Recognition of ribosomal protein uS17 by an antibody Fv

The target was small ribosomal subunit protein uS17 from the Parcubacteria group: MKNTKESQSTTVKSTAKKRQFTGVVESVSESKTIRVRVKTQKMHKKYRKQYTESTKYAVHDEKEQAIIGNTVVFEECRPLSKSKRWRLISVIS

The starting binder was an antibody Fv, made of a VH and a VL domain: VH: EVQLVQSGAEVKKPGSSVKVSCKASGGSIRNAEISWVRQAPGQGLEWMGAIILLIDKTNYAQKFQGRVTITADESTSTAYMELSSLRSEDTAVYYCARRELFIPGPEYWGQGTLVTVSS VL: NFMLTQPHSVSESPGKTVTISCTRSSGSIGSFHVQWYQQRPGSAPTTVIYENDKRASGVPDRFSGSIDSSSNSASLTISGLKTEDEADYYCQSVDVKTAEAIFGGGTKLTVL

Backbone model:
Amino acid sequence: MKNTKESQSTTVKSTAKKRQFTGVVESVSESKTIRVRVKTQKMHKKYRKQYTESTKYAVHDEKEQAIIGNTVVFEECRPLSKSKRWRLISVIS
Amino acid sequence: EVQLVQSGAEVKKPGSSVKVSCKASGGSIRNAEISWVRQAPGQGLEWMGAIILLIDKTNYAQKFQGRVTITADESTSTAYMELSSLRSEDTAVYYCARRELFIPGPEYWGQGTLVTVSS
Amino acid sequence: NFMLTQPHSVSESPGKTVTISCTRSSGSIGSFHVQWYQQRPGSAPTTVIYENDKRASGVPDRFSGSIDSSSNSASLTISGLKTEDEADYYCQSVDVKTAEAIFGGGTKLTVL
Repeated sequence: MKNTKESQSTTVKSTAKKRQFTGVVESVSESKTIRVRVKTQKMHKKYRKQYTESTKYAVHDEKEQAIIGNTVVFEECRPLSKSKRWRLISVIS
Repeated sequence: EVQLVQSGAEVKKPGSSVKVSCKASGGSIRNAEISWVRQAPGQGLEWMGAIILLIDKTNYAQKFQGRVTITADESTSTAYMELSSLRSEDTAVYYCARRELFIPGPEYWGQGTLVTVSS
Repeated sequence: NFMLTQPHSVSESPGKTVTISCTRSSGSIGSFHVQWYQQRPGSAPTTVIYENDKRASGVPDRFSGSIDSSSNSASLTISGLKTEDEADYYCQSVDVKTAEAIFGGGTKLTVL
């Protein structure tokens, strides 16, 4: 058994693959919500070059298993609030 | 390949401070967690604290709170650990270790820095 | 913080199998993943197992890690022991309440 518990699926059966991201937990100050920073490659409009940008996501952590500095995987889910449409899948380090 | 190269051995008097450096070759430390771990002679490993530049966070073991300061300089890819108010029981080898934040994998360790505290 | 308890020493003959235990004193062993480090005399530690059961690059497949929730412990198993496996071994986890890394006391493995 792994020392991290994955979030339970919230019940919606889907044939489409859900988008998943890997990121670093930056904040855990809200109940069952973690803020996760993700690196994203983008194309610079003016110079037509790739660059790295970071974006923060509000992620539901039902079991409150993640802490600041964890590397986590999370995925798209139906909206839980106006800013929370992502749920924790696993803590990978 | 990432290597961590630490500063050389030091001999210190009780009551003084020591600052050990840990330089990452081959890349920026912004996307890494740099931890500091010490080992007294004949003893086990003891975690002191860590820094994550990406999210501007430092965390210290309760035992060292108030005596340890961990910093990093992204421009030189170097992390630092400073331990103040040294005592003889602070004699140890001090290691830095690196964990990548976005890529699962093992930690990588520096070669260690011996700090001897003697009067 | 919790403690991680390891046997002080273990020994076994070349070619045999040894298991090093790492028992967590409070809270679940499954609350955070376990790492294992090897330290040969005079050398820095190196990671052999991360994320409970994953081998670091270059680590032989005779090294394996496992978790047992019923005994609240992690284990490092080394099969086909070689004299080069003689080292100190440390388990490590994280106290999720404090975000502190916690090491076991270490186990000296002797290969006779």

The site comprised the target's strand segments Thr22 to Glu26, Arg37 to Lys39, Ser54, Gly69 to Thr71 and Val91 to Ser93, with the loop from Lys63 to Ile68. It mixed hydrophobic side chains, such as Val24, Ile67 and Ile92, with polar and charged ones. At the start, CDR-H2 and CDR-H3 met around Val24 and Gly69, while VL faced Ile67 and the target's C-terminus.

Binder residues carry the prefix VH or VL here, and residues without a prefix belong to the target. Numbering runs sequentially along each chain and follows no antibody scheme. Every judgment of binding, like every structure, came from prediction and not from measurement.

The first design, VH Leu54→Phe in CDR-H2, was more likely to bind than the start, by the model. The leucine had rested against Arg37, whereas the phenylalanine also reached Val24, Lys39 and the target's Ser54. The binder shifted, and VL Val96 met Ile67. A broad ring probably suited this surface, where a valine lay beside the aliphatic stems of basic side chains. This variant became the working design.

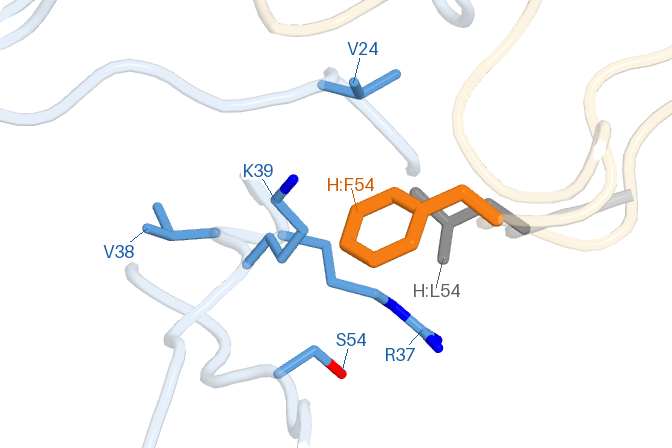
VH Leu54→Phe is shown with the old side chain in gray, the new one in orange, and target residues Val24, Arg37, Lys39 and Ser54 in blue. In every panel, a dashed line is a polar contact in that particular model; the description keeps to bonds found in a majority of the models.

VL Phe32→Gln, in CDR-L1, was computed to be favorable. In the working design the ring had only grazed Asn70. The glutamine formed hydrogen bonds to that residue and to the backbone of Gln65, which suggested that an amide matched this polar edge better than a poorly engaged ring. The substitution was carried forward alongside VH Phe54.

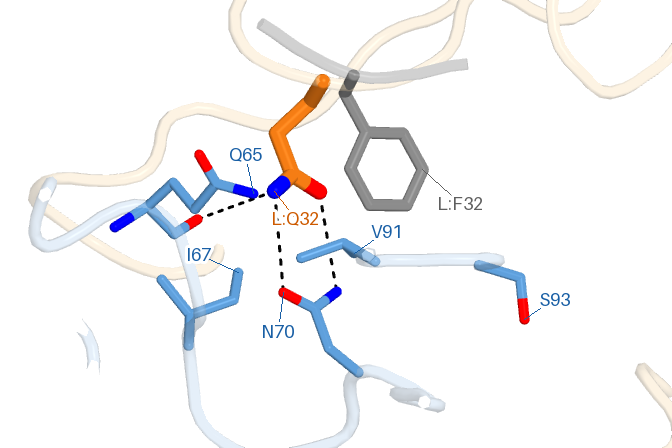
VL Phe32→Gln is shown beside target residues Gln65, Ile67 and Asn70.

At the adjacent position, VL His33→Pro left the modelled likelihood of binding about the same. The histidine's hydrogen bond to the backbone of Ile92 gave way to nonpolar contact between the proline and both Val91 and Ile92, and VL Glu51 also settled against Ile92. The loss and the gains apparently balanced, and the working design kept its histidine.

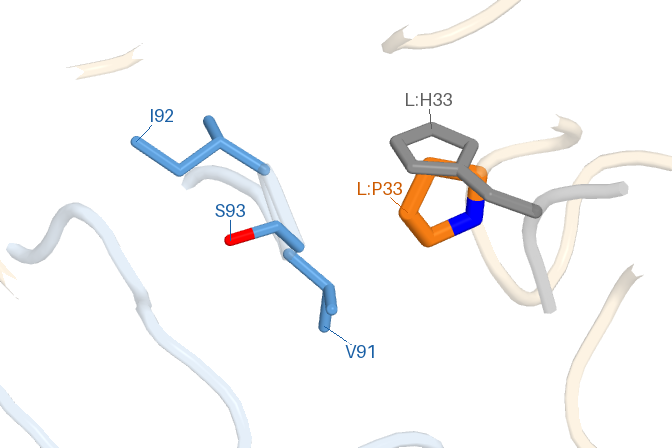
VL His33→Pro appears with target residues Val91, Ile92 and Ser93.

The design VH Ile52→Pro/VH Leu101→Ile/VL Ala99→Ile was far less likely to bind, by the model. Before the change, VH Ile52 in CDR-H2 had lain against Gly69, VH Leu101 in CDR-H3 had covered Val24 while its backbone bonded to Thr71, and VL Ala99 in CDR-L3 had brushed Ile67. The variant could not be placed reliably on the target, so its contacts were unknown. Proline or β-branching may have disturbed a loop, but no single substitution could be blamed, and none was kept.

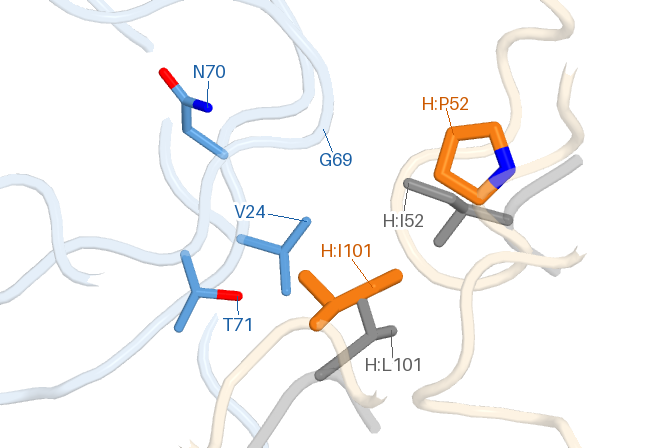
VH Ile52→Pro/VH Leu101→Ile is laid onto the earlier design's pose, near target residues Val24, Gly69 and Thr71.

VH Phe54→Gln was computed to be unfavorable and was not retained. The glutamine still touched Val24 and made a backbone hydrogen bond to Lys39, but lacked the ring's packing against Arg37, Lys39 and the target's Ser54. As the binder moved, CDR-H3 made new contacts with Thr22, Thr71 and Ser93, while VH Leu101 left Val24, VH Phe102 left Lys39 and VH Arg99 lost its bond to Ser93. The new interactions seemed not to repay the lost packing.

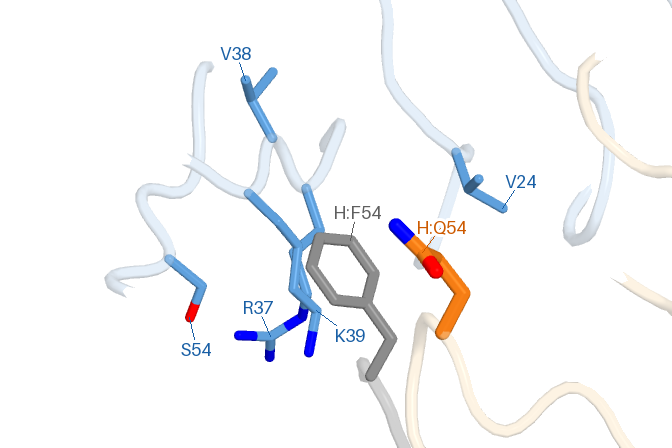
VH Phe54→Gln is drawn among target residues Val24, Arg37, Lys39 and Ser54.

In CDR-L3, VL Val96→Lys was computed to be roughly neutral. The lysine preserved the valine's contact with Ile67, lay along Gln65 and hydrogen-bonded to the backbone of Glu64. The cost of ordering and partly desolvating a flexible, charged side chain may have offset these additions. The valine stayed.

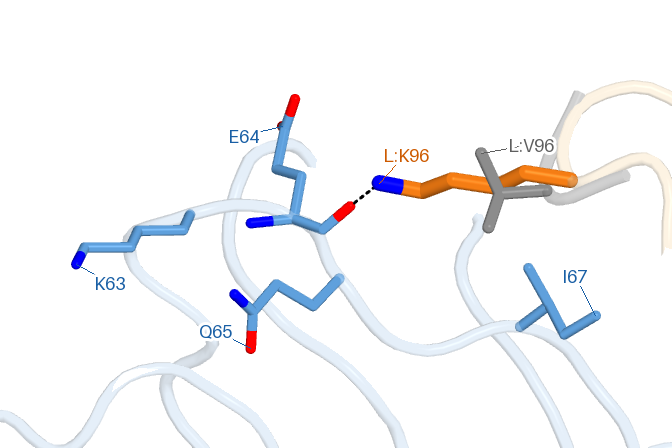
VL Val96→Lys is shown by target residues Glu64, Gln65 and Ile67.

With VH Phe102→Trp in CDR-H3, the Fv was about as likely to bind as before, by the model. The phenylalanine had lain against Val24 and Lys39, and the indole extended this footprint to Thr22 and Gly23. Elsewhere, VH Asn31 gained a hydrogen bond to Lys39 and VL Gln32 lost its bond to Asn70. The site appeared to accept a larger ring without rewarding it, and the working design was unchanged.

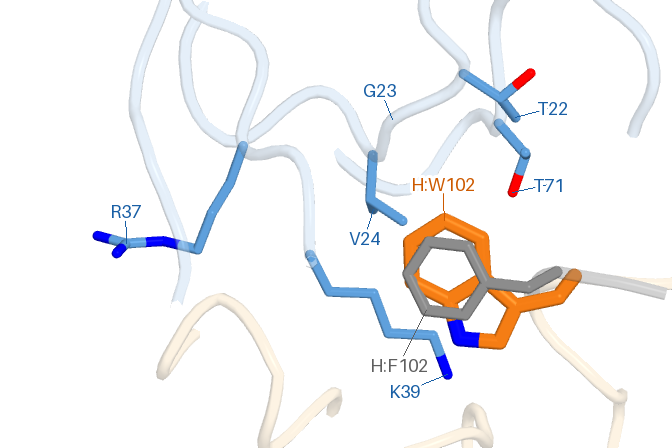
VH Phe102→Trp appears with target residues Thr22, Gly23, Val24 and Lys39.

VH Arg99→Ser, in the same loop, was computed to be strongly unfavorable. The arginine had donated hydrogen bonds to the backbone of Gly69 and to Ser93, whereas the serine made no lasting contact with the target. The binder shifted, and the bond from VL Gln32 to Asn70 was lost. Serine was presumably too short to reach acceptors that the guanidinium group had bridged, and the arginine was kept.

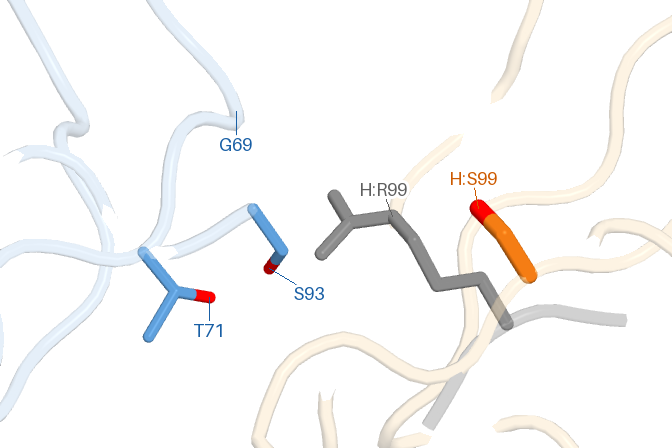
VH Arg99→Ser is shown with target residues Gly69, Thr71 and Ser93.

By the model, VH Phe102→Ile made binding far less likely. Where the ring had pressed against Val24 and Lys39, the isoleucine only skimmed Val24 and Thr71. VH Ile52 also came away from Gly69, although VH Lys57 reached Glu26. Hydrophobicity alone seemed insufficient here, since a branched side chain lacks the reach and flat face of a ring. The design was set aside.

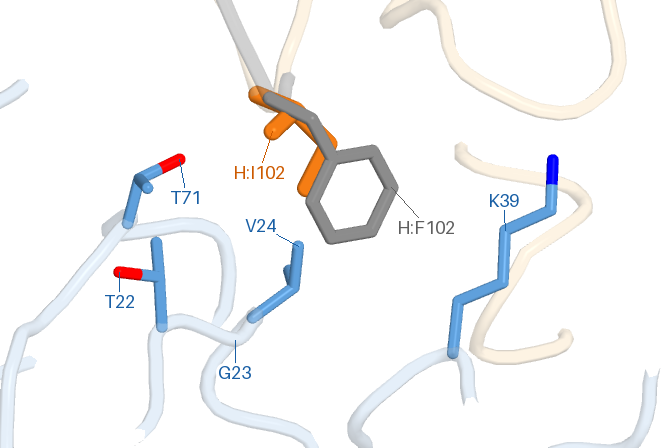
VH Phe102→Ile is drawn near target residues Val24, Lys39 and Thr71.

VH Phe102→Ser was computed to be unfavorable and was not carried forward. The serine gave up the ring's contacts and lay only marginally against Thr71 and Ser93. In the altered pose, VH Lys57 met Glu26 and the backbone of VH Leu101 bonded to Ser93. However, VH Phe54, VH Arg99 and VH Leu101 lost their respective interactions with Ser54, Ser93 and Val24, and VH Arg30 approached the like charge of Lys39. The contacts did not explain why serine cost less than isoleucine.

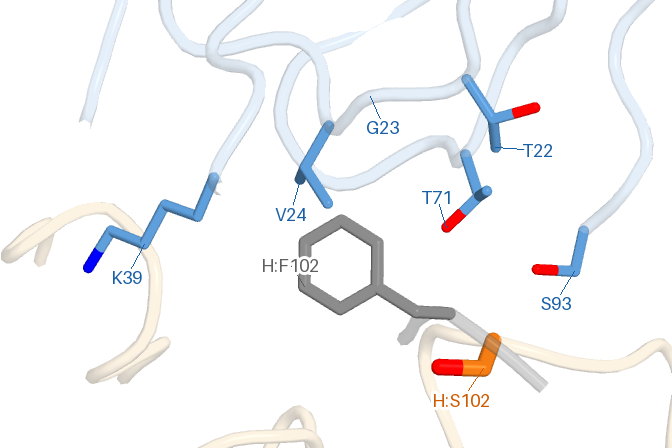
VH Phe102→Ser is drawn near target residues Val24, Lys39, Thr71 and Ser93.

The design carrying VH Leu101→Ser was much less likely to bind, by the model. The backbone hydrogen bond to Thr71 survived, but the side-chain contact with Val24 disappeared. The binder shifted, bringing VH Phe102 against Gly23 and VH Pro104 against Ile92. The result suggested that nonpolar cover for Val24 mattered in addition to the backbone bond, and the leucine remained.

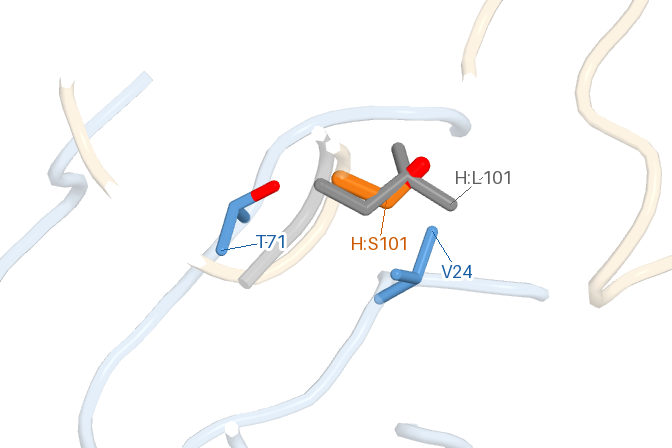
VH Leu101→Ser is shown with target residues Val24 and Thr71, the old binder being laid onto the new pose.

VH Asn31→Trp/VH Ile55→Val/VH Arg99→Asn was computed to be highly unfavorable. In CDR-H1, the tryptophan leaned on Lys39, which the asparagine had scarcely reached. In CDR-H2, the valine kept the isoleucine's contact with Glu26 but not those with Val24 and Arg37. VH Asn99 replaced none of the arginine's bonds, the pose changed, and VL Gln32 lost its bond to Asn70. The result resembled that of VH Arg99→Ser, though the loss could not be apportioned. The working design stood.

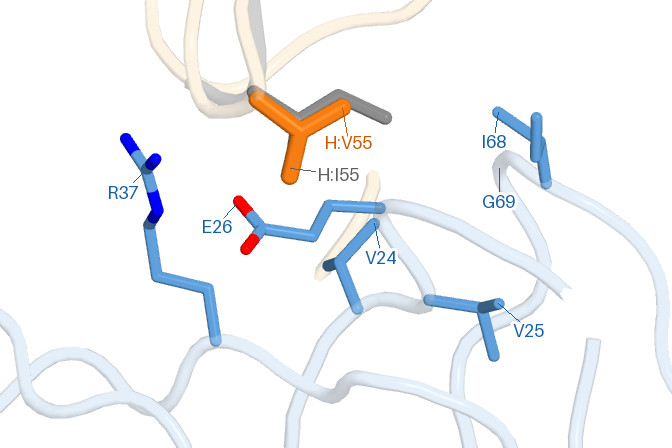
VH Ile55→Val appears with target residues Val24, Glu26 and Arg37.

VH Leu101→Val lowered the modelled likelihood of binding. Like leucine, valine touched Val24 and bonded through its backbone to Thr71, and VH Lys57 gained contact with Glu26, so the contacts alone did not account for the decline. The shorter side chain may have covered Val24 less fully, which would fit the larger penalty for serine. Leucine was retained.

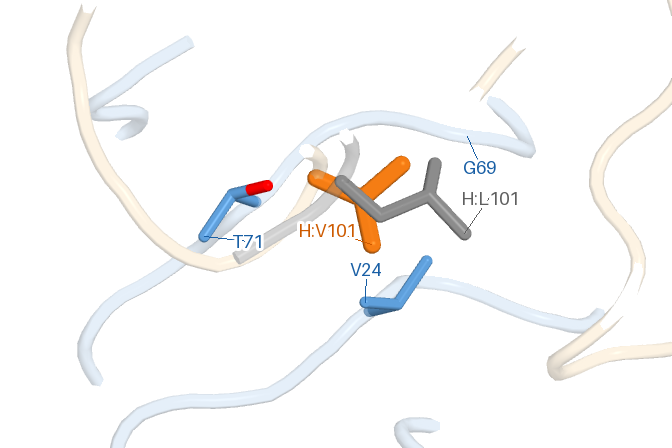
VH Leu101→Val is shown beside target residues Val24, Gly69 and Thr71.

With VH Phe54→Ser, binding was far less likely, by the model. No dependable arrangement of the complex emerged, so nothing could be said about the serine's contacts. The ring had spanned Val24, Arg37, Lys39 and the target's Ser54, and its advantage over leucine, glutamine and serine pointed to a need for broad nonpolar surface. It stayed in the working design.

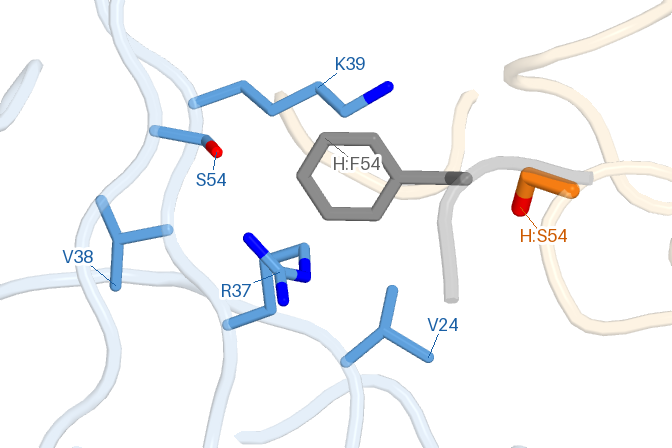
VH Phe54→Ser is drawn with target residues Val24, Arg37, Lys39 and Ser54.

The combination VH Ile55→Gln/VH Arg99→His/VL Glu51→Tyr was computed to be very unfavorable and was dropped. It replaced the isoleucine lying across Val24, Glu26 and Arg37, the arginine bonded to Gly69 and Ser93, and a CDR-L2 glutamate at the fringe of Ile92. The variant's position on the target was too uncertain to interpret. Loss of the arginine was a plausible contributor, but was not isolated here.

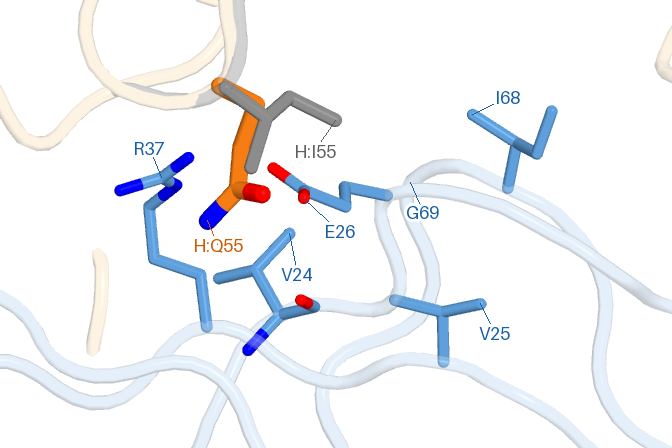
VH Ile55→Gln is laid onto the earlier design's pose, near target residues Val24, Glu26 and Arg37.

Within CDR-H3, VH Arg99→Lys/VH Leu101→Met/VH Phe102→Tyr gave a design much less likely to bind, by the model. The methionine reproduced the leucine's contacts, and the tyrosine held Val24 and Lys39 while adding Gly23 and a hydrogen bond to the backbone of Arg37. The lysine, however, only grazed the arginine's partners, Gly69 and Ser93. VH Phe54 also parted from the target's Ser54, and VH Ile55 from Arg37. Conserving each side chain's chemical class was thus not enough in combination, and none of the substitutions was adopted.

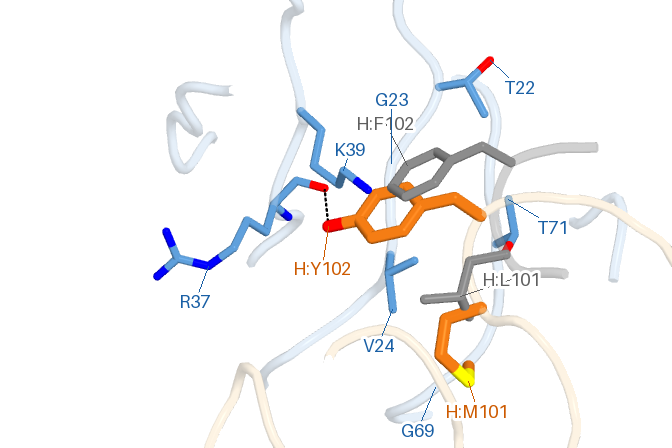
VH Leu101→Met/VH Phe102→Tyr appears with target residues Gly23, Val24, Arg37, Lys39 and Thr71.

VH Asn31→Asp/VL His33→Pro/VL Val96→Lys was computed to be favorable. The aspartate lay against Lys39 and formed a salt bridge with it, where the asparagine had made only glancing contact. The proline again traded a hydrogen bond for packing with Val91 and Ile92, and the lysine again added Gln65 and the backbone of Glu64 to the contact with Ile67. VH Pro104 and VL Glu51 both closed onto Ile92. Because each VL substitution had been neutral alone, the salt bridge was a plausible source of the gain, but the aspartate was never tested separately and the substitutions may have cooperated. All three entered the working design.

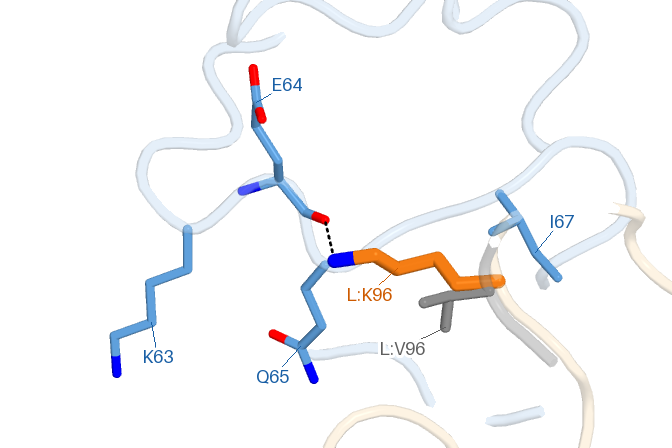
VL Val96→Lys is drawn with target residues Lys63, Glu64, Gln65 and Ile67.

By the model, VH Leu101→Phe/VH Pro104→His/VL Pro33→Leu was less likely to bind than the new working design. The phenylalanine maintained the leucine's contacts with Val24 and Thr71. Both prolines had fitted against Ile92, with VL Pro33 also meeting Val91, but the histidine now only brushed Ile92 and the new leucine hardly reached Ser93. The binder moved, separating VH Ile52 from Gly69 and breaking the bonds from VH Arg99 to Thr71 and from VL Gln32 to Asn70. The compact prolines may have fitted the target's C-terminus better, although the effects could not be separated. The design was not kept.

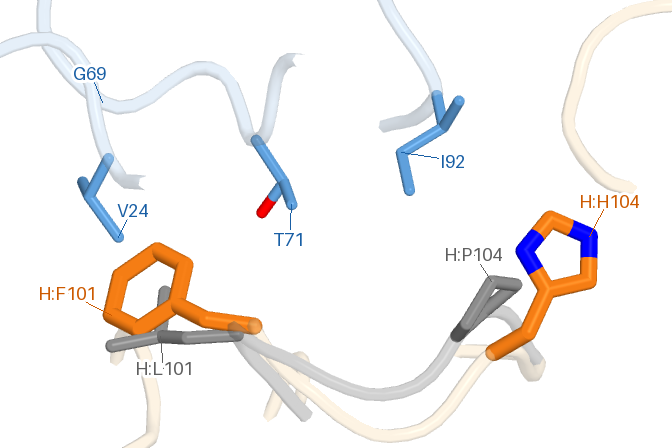
VH Leu101→Phe/VH Pro104→His is shown with target residues Val24, Thr71 and Ile92.

The best design overall carried VH Asn31→Asp/VH Leu54→Phe/VL Phe32→Gln/VL His33→Pro/VL Val96→Lys. It was far more likely to bind than the start, by the model, and its interface was predicted with moderate confidence.

Its sequence was: VH: EVQLVQSGAEVKKPGSSVKVSCKASGGSIRDAEISWVRQAPGQGLEWMGAIILFIDKTNYAQKFQGRVTITADESTSTAYMELSSLRSEDTAVYYCARRELFIPGPEYWGQGTLVTVSS VL: NFMLTQPHSVSESPGKTVTISCTRSSGSIGSQPVQWYQQRPGSAPTTVIYENDKRASGVPDRFSGSIDSSSNSASLTISGLKTEDEADYYCQSVDKKTAEAIFGGGTKLTVL

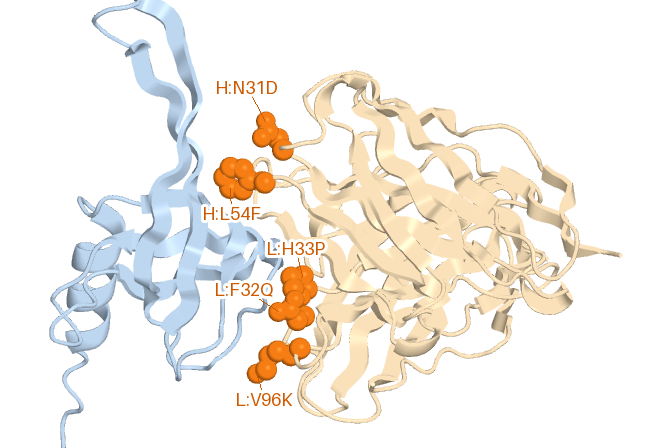
The whole final complex is shown with the target in pale blue, the binder in pale orange, and the side chains that differ from the start as orange spheres.

The predictions favored a binder that surrounded the target's Val24 and the neighboring stems of Arg37 and Lys39 with large nonpolar side chains. That meant phenylalanine at VH 54, leucine at VH 101, and phenylalanine or tryptophan at VH 102. Beside this cluster they favored arginine at VH 99, which in the best design hydrogen-bonded to Gly69, Thr71 and Ser93. VH Ile52, VH Ile55 and VH Pro104 added packing, but were varied only in combinations, so their individual requirements remained uncertain.

At the rim, the predictions preferred glutamine to phenylalanine at VL 32, facing Gln65 and Asn70. They also favored, as a set, an aspartate at VH 31 opposite Lys39, a proline at VL 33 against Val91 and Ile92, and a lysine at VL 96 reaching the backbone of Glu64. The changes to avoid were small or polar side chains in the nonpolar cluster, loss of the ring at VH 54 or VH 102, and shortening of VH Leu101 or VH Arg99. Added contacts at the edge of the site did not by themselves ensure better predicted binding.